# Mutating a nanobody against a Bacteroidota thiol:disulfide interchange protein

Target sequence: MKKLFVLLIVLCCIHVYAQNRTLPDISIKDVNGVEKAIQSYATNGKISIFSFWATWCAPCKKELNNISEVYDDWKKEYGLEVIAVSIDNARNVAKVKPYVDGQAWDYEVLLDTNEEFKRAMNVQTVPFTMLVDKSGKIVYTHIGYVEGDEFNLEEEIQKIK

Starting nanobody (VHH) sequence: QVQLQESGGGLVQAGGSLRLSCAASGRTSRVQTYGWFRQAPGKEREFVATVLKKDGTTVYADFVKGRFTLSRDNAKNMVYLQMNSLKPEDTAVYYCGARRIARPSTDAEAYKYWGQGTQVTVSS

Predicted starting complex, target first:
Amino acid sequence: MKKLFVLLIVLCCIHVYAQNRTLPDISIKDVNGVEKAIQSYATNGKISIFSFWATWCAPCKKELNNISEVYDDWKKEYGLEVIAVSIDNARNVAKVKPYVDGQAWDYEVLLDTNEEFKRAMNVQTVPFTMLVDKSGKIVYTHIGYVEGDEFNLEEEIQKIK
Amino acid sequence: QVQLQESGGGLVQAGGSLRLSCAASGRTSRVQTYGWFRQAPGKEREFVATVLKKDGTTVYADFVKGRFTLSRDNAKNMVYLQMNSLKPEDTAVYYCGARRIARPSTDAEAYKYWGQGTQVTVSS
């Protein structure tokens, strides 16, 4: 009886963990103050990469700078976009746009100042990366960043048609 | 940030062989794809062969017809083009190119880094 109950708990946890997650029904602003519905990225015919970052996060900035070196090629070759989601709070949010402009990033940049998007996706720490297919399903996630992780991300992108 | 240097070109009789080498230096860990292209005077740069660094997947131009073999030595950051049964039509400057995308391409514009080239001349 205990072994069967443990098996049922493990099966429930595996089932819950294996469920495809989708984008939440929320809206947050971009760096220009424009409201963006997060679910709109599920209907635009593109693969989406959500990169959760902050201006105080050195490994986040390293990751996004390394991806920026190949971003034009990724857009052309894979039909994708990168959405950089800042978790900078109200005290730091004003730093986001100047930093993005200084790096000349061509990413869409969203401000998750109240962490509504971060919490909806159960993101614990930054850097955090989500790969979302054209139907809006999350097909890959990654916590943290070390040099070369973007090559593993590219391998996952290539699995999506 | 990635430098490429070709070598091994020269003058050879028709039916002969040459082995071209491409040495990569700099941030070579960022390179995902190598390619060989060639350019005869007054012509556009023409695809010859390409290889994916990770798994060795190789694509050849149709005119190669098994005469050329592309190989790589990732430990040495070297790419080779063994050219056999050379024809006068193979006379060109041969260029090594590199991409930071893990996807082979036959399009020269897809390659961001180039060497200076090595001349191959095949006499009849």

Residues are numbered sequentially along each chain, not by an antibody scheme. All structures and effects described here come from computational prediction and may differ from real binding.

The site on the target, a thiol:disulfide interchange protein, was largely helical and strongly acidic. One stretch presented Glu69, Asp73 and Glu77 among Asn66, Val70, Trp74 and Tyr78. Another presented Glu150, Phe151, Glu154, Glu155 and Gln158, with Glu147 in a neighboring loop. The nanobody met this surface with Arg27, Arg30 and Gln32 of CDR1, Lys54 of CDR2, and residues 99 to 103 and Lys112 of CDR3.

Each mutant was made from, and compared with, the best design so far, called the baseline.

## R103V

The CDR3 mutation R103V was predicted to be neutral. Arg103 had formed a salt bridge with the target's Glu77 and a hydrogen bond to its backbone, whereas valine packed against Glu77 and Tyr78. Nonpolar contact apparently made up for the lost polar interactions. The baseline kept arginine.

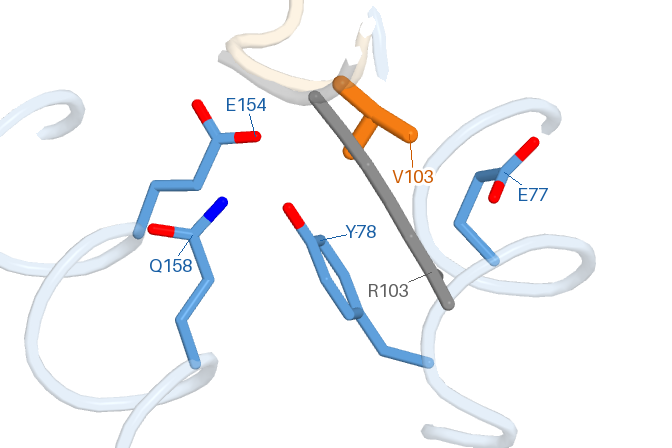
R103V near the target's Glu77, Tyr78, Glu154 and Gln158, with the old side chain in gray, the new one in orange and target residues in blue. Throughout, dashed lines are the polar contacts of just the one model drawn; a bond that most other predictions lack is treated as absent in the text.

## K112Y

With K112Y, also in CDR3, predicted affinity decreased sharply. Lys112 had paired with the target's Asp73, a salt bridge that uncharged tyrosine cannot form. The mutant could not be placed reliably on the target, so lost charge and added bulk both remained possible causes. It was discarded.

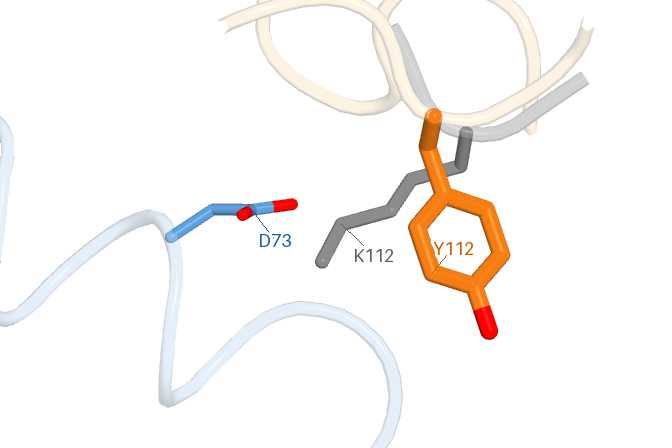
K112Y and the target's Asp73.

## R30I/I101L

Combining R30I in CDR1 with I101L in CDR3 was computed to be highly unfavorable, and no trustworthy binding orientation emerged. Arg30 had formed salt bridges with the target's Glu69, Glu147 and Glu150, hydrogen-bonded to the backbone of Asn66, and lain against Asn66 and Phe151. Ile101 had rested on the target's Asp73 and Trp74.

Removing arginine's charge was chemically the more drastic step, but leucine branches differently from isoleucine and might also have fitted poorly. Neither mutation was kept.

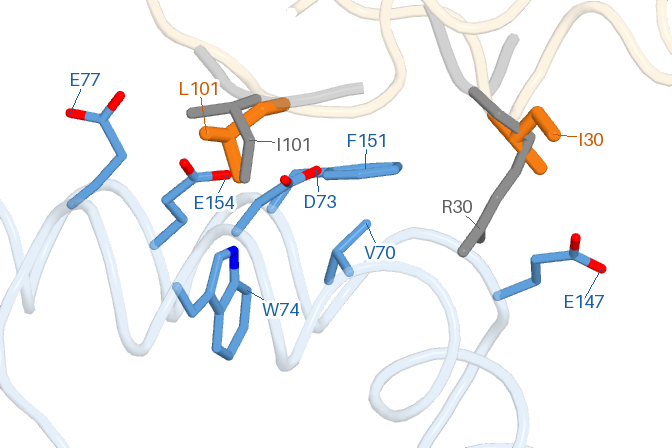
R30I and I101L with the target's Val70, Asp73, Trp74, Glu77, Glu147, Phe151 and Glu154.

## A110D

The CDR3 mutant A110D was predicted to bind worse. Ala110 had made no consistent contact. Aspartate gained a salt bridge with the target's Lys76 but also came close to Glu77. On so acidic a surface, repulsion probably outweighed the new ion pair, and alanine was retained.

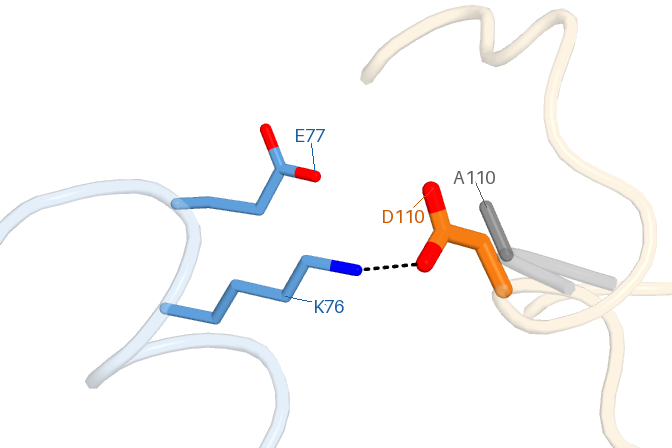
A110D beside the target's Lys76 and Glu77.

## R100K

Predicted affinity increased with R100K in CDR3. Arg100 had touched the target's Glu69 and Val70, forming both a salt bridge and a backbone hydrogen bond with Glu69. Lysine preserved only the salt bridge. The contacts did not explain the gain, although arginine's broad guanidinium group may have been awkward to accommodate here. This mutant became the baseline.

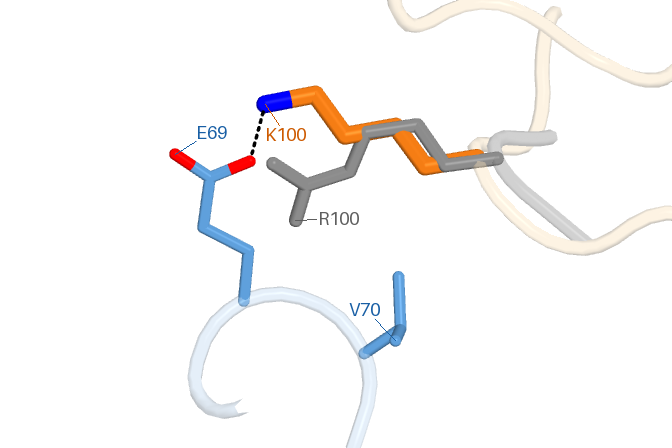
R100K with the target's Glu69 and Val70.

## A102I

The modelled interface improved when A102I was introduced into CDR3. Ala102 had hydrogen-bonded through its backbone to the target's Glu154 and Gln158. Isoleucine kept these bonds and added side-chain packing against Phe151 and Glu154, probably covering surface that a methyl group could not reach.

Nearby, the nanobody's Arg103 gained contact with the target's Tyr78, while Ile101 exchanged Tyr78 for Val70. A102I was carried forward alongside R100K.

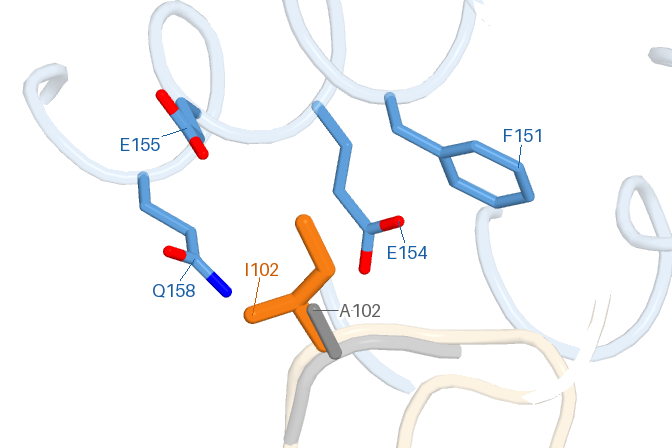
A102I among the target's Phe151, Glu154, Glu155 and Gln158.

## Q32I/K100R

Q32I in CDR1, together with the CDR3 reversion K100R, was predicted to be strongly deleterious. Like glutamine, Ile32 lay against the target's Phe151. The restored Arg100 hydrogen-bonded to the backbone of the target's Glu69, but its salt bridge went to Asp73, whereas lysine's had gone to Glu69.

In CDR1, Arg27 lost the target's Glu147, and Arg30 lost its packing on Asn66 and Phe151. Additional contacts from the nanobody's Ile101 and Ile102 evidently did not compensate. The reversion undid an earlier gain, but each mutation's share of the loss was unknown. The baseline stood.

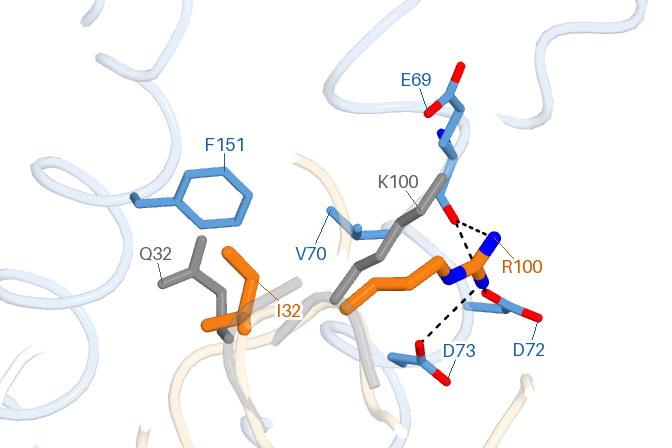
Q32I and K100R with the target's Glu69, Val70, Asp72, Asp73 and Phe151.

## K100L/P104L

The CDR3 double mutant K100L/P104L was predicted to bind better. Leu100 replaced lysine's salt bridge to the target's Glu69 with packing against the same residue, a reminder that glutamate has methylene groups as well as a carboxylate. Position 104 made no persistent contact as either proline or leucine, although removing proline could have altered the loop's flexibility.

The benefit could not be assigned to either mutation, but a positive charge at position 100 was evidently dispensable. Both entered the baseline.

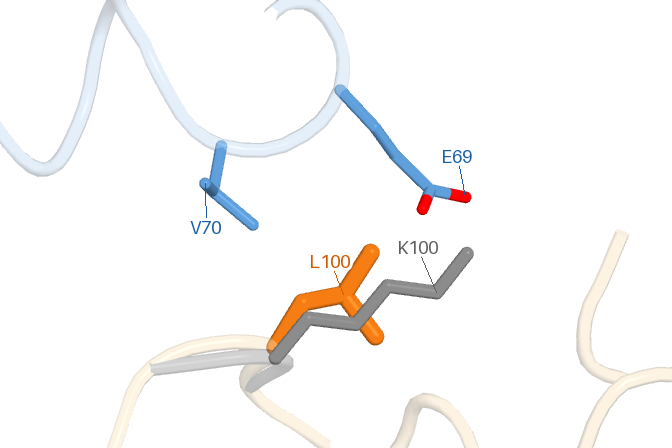
K100L with the target's Glu69 and Val70.

## R99M

The modelled interface deteriorated greatly with R99M in CDR3. Arg99 had formed a salt bridge with the target's Glu77. Methionine, long but uncharged, found no stable partner, and the nanobody's Arg103 also lost its contact with the target's Tyr78. The ion pair therefore seemed to help position this part of the loop, and Arg99 stayed.

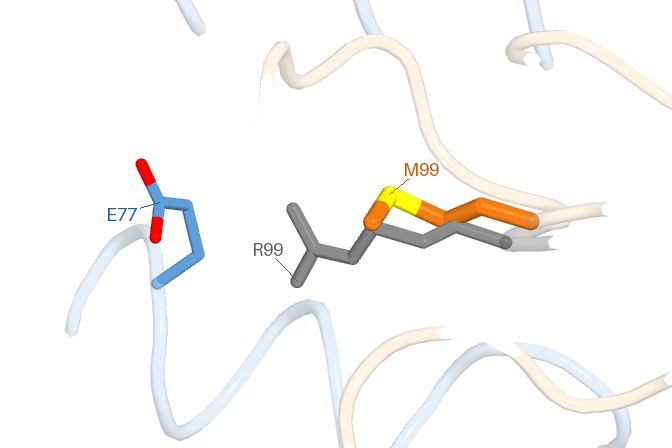
R99M and the target's Glu77.

## L100Y

L100Y in CDR3 left predicted affinity essentially unchanged. Where leucine had packed against the target's Glu69, tyrosine only grazed Glu69, Val70, Phe151 and Glu154. The ring was apparently tolerated without finding a snug fit, so leucine remained in the baseline.

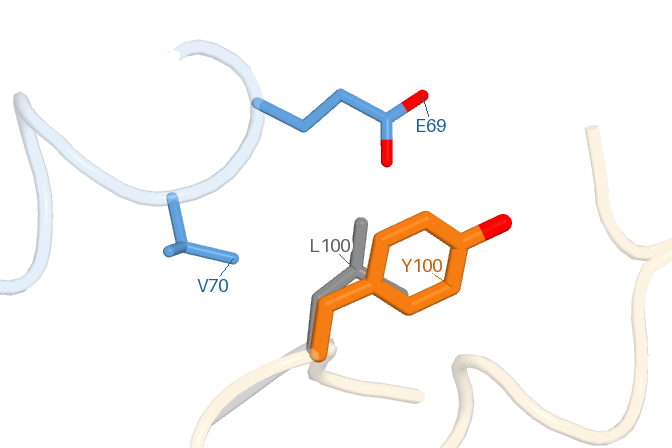
L100Y with the target's Glu69 and Val70.

## I102W/Y113H

The CDR3 pair I102W/Y113H was computed to be unfavorable. Trp102 preserved the backbone hydrogen bonds to the target's Glu154 and Gln158, but lay against Glu155 instead of Phe151 and Glu154. His113 lost the marginal contact that tyrosine had made with the target's Glu69. The indole may have been too large for isoleucine's niche, though an effect of Y113H could not be excluded. Both were dropped.

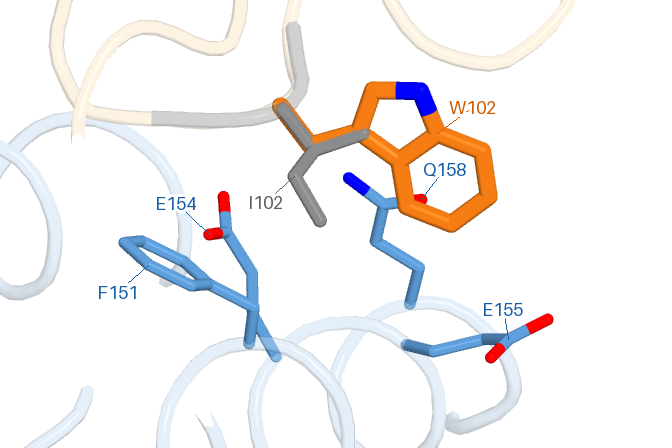
I102W among the target's Phe151, Glu154, Glu155 and Gln158.

## K54H/R99N

Predicted affinity decreased steeply when K54H in CDR2 was combined with R99N in CDR3. His54 touched the target's Phe151 in place of lysine's salt bridge with Glu155. Asn99 lost the bridge to the target's Glu77 and merely brushed Asp73. Elsewhere, CDR3 packing shifted, and the nanobody's Arg30 lost its bridge to Glu147 and its contact with Phe151.

Given the result for R99M, losing Arg99 might have sufficed to explain this outcome, leaving the importance of Lys54 uncertain. The baseline was unchanged.

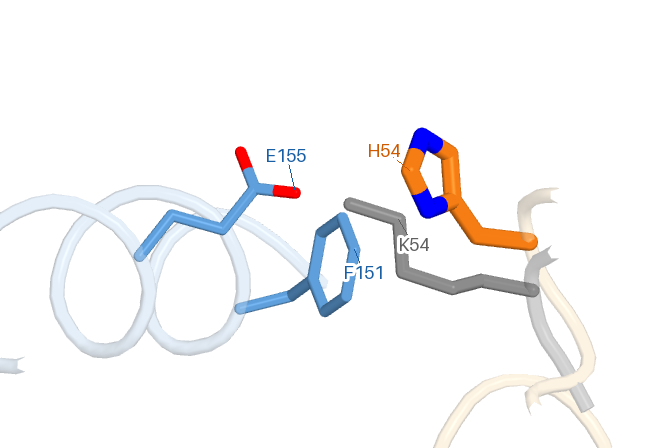
K54H with the target's Phe151 and Glu155.

## I101S

The CDR3 mutation I101S was predicted to be deleterious. Ile101 had nestled against the target's Val70, Asp73, Trp74 and Glu77. Serine gave up this packing for hydrogen bonds to Glu77 and Glu154. Its neighbors also shifted, with Ile102 losing its backbone hydrogen bond to the target's Gln158.

Exposed hydrogen bonds compete with water, and these probably could not repay the loss of hydrophobic burial. Isoleucine was kept.

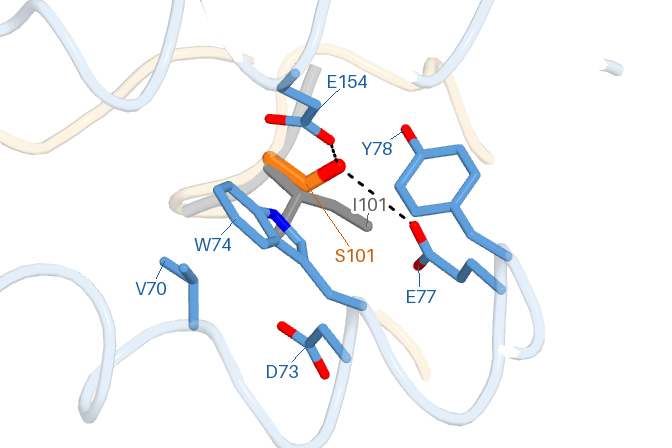
I101S with the target's Val70, Asp73, Trp74, Glu77, Tyr78 and Glu154.

## I102E

With I102E in CDR3, the nanobody was predicted to bind worse. The backbone hydrogen bonds again survived, but the side chain traded its packing on the target's Phe151 and Glu154 for contact with Glu155. Its carboxylate now sat near both of these glutamates. Repulsion and lost nonpolar contact were the likely causes, and the mutation was not adopted.

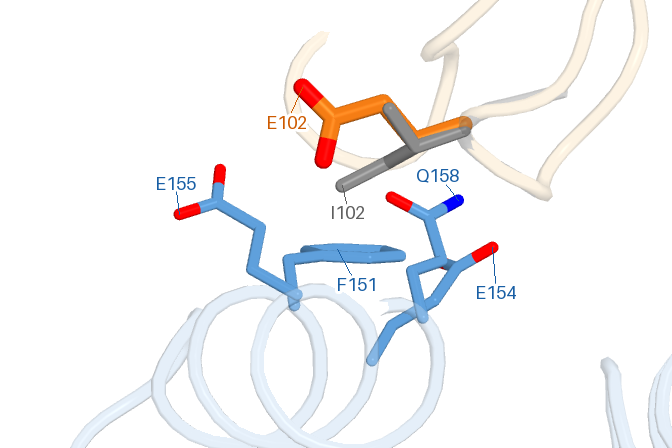
I102E among the target's Phe151, Glu154, Glu155 and Gln158.

## R30Y

The modelled interface deteriorated with R30Y in CDR1. Tyrosine still lay against the target's Asn66 and Phe151, also touched Glu150, and hydrogen-bonded to Asn66, Tyr145 and Glu150. However, arginine's salt bridges with Glu69, Glu147 and Glu150 were gone, as was the packing of the nanobody's Leu100 on Glu69. Consistent with R30I/I101L, this acidic cluster appeared to need a positive charge. Arg30 was retained.

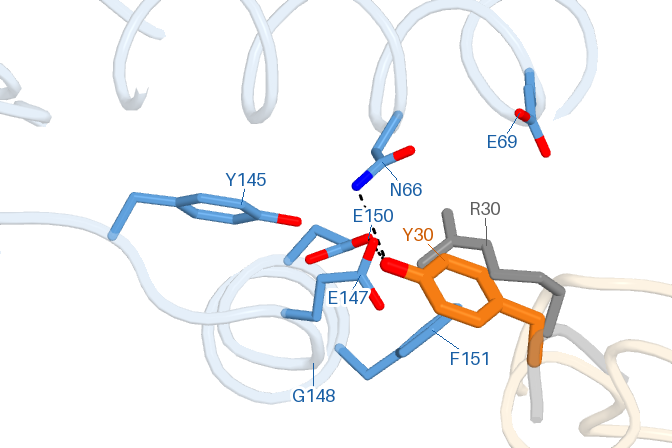
R30Y with the target's Asn66, Glu69, Tyr145, Glu147, Gly148, Glu150 and Phe151.

## The resulting design

The best design was the baseline established by K100L/P104L, which differed from the start by R100L/A102I/P104L. It was predicted to bind far better than the starting nanobody, and its interface was modelled with confidence.

Final sequence: QVQLQESGGGLVQAGGSLRLSCAASGRTSRVQTYGWFRQAPGKEREFVATVLKKDGTTVYADFVKGRFTLSRDNAKNMVYLQMNSLKPEDTAVYYCGARLIIRLSTDAEAYKYWGQGTQVTVSS

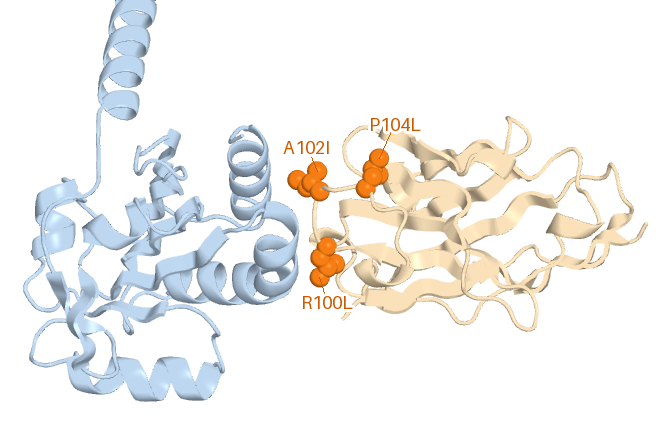
The final complex, with the target in pale blue, the nanobody in pale orange and side chains that differ from the start as orange spheres.

## What this target wants from a binder

The predictions favored positive charges at particular positions around a nonpolar CDR3 segment. The clearest cases were the nanobody's Arg30, facing the target's Glu69, Glu147 and Glu150, and Arg99, facing Glu77. Lys112 also appeared worth preserving, although its initial bridge to Asp73 was not evident in the final model. Arg27, Gln32 and Lys54 contacted the target but were never tested alone.

Isoleucine was favored at nanobody position 101, against the target's Val70 and Trp74, and at position 102, against Phe151, with its backbone bonded to Glu154 and Gln158. Not every salt bridge was needed: position 100 accepted leucine or tyrosine, and position 103 accepted valine.

The predictions argued against acidic side chains at nanobody positions 102 and 110, a small polar residue at 101, uncharged replacements at 30, 99 and 112, and, less certainly, tryptophan at 102. Arginine at 100 was also disfavored, despite the acidic surface it faced.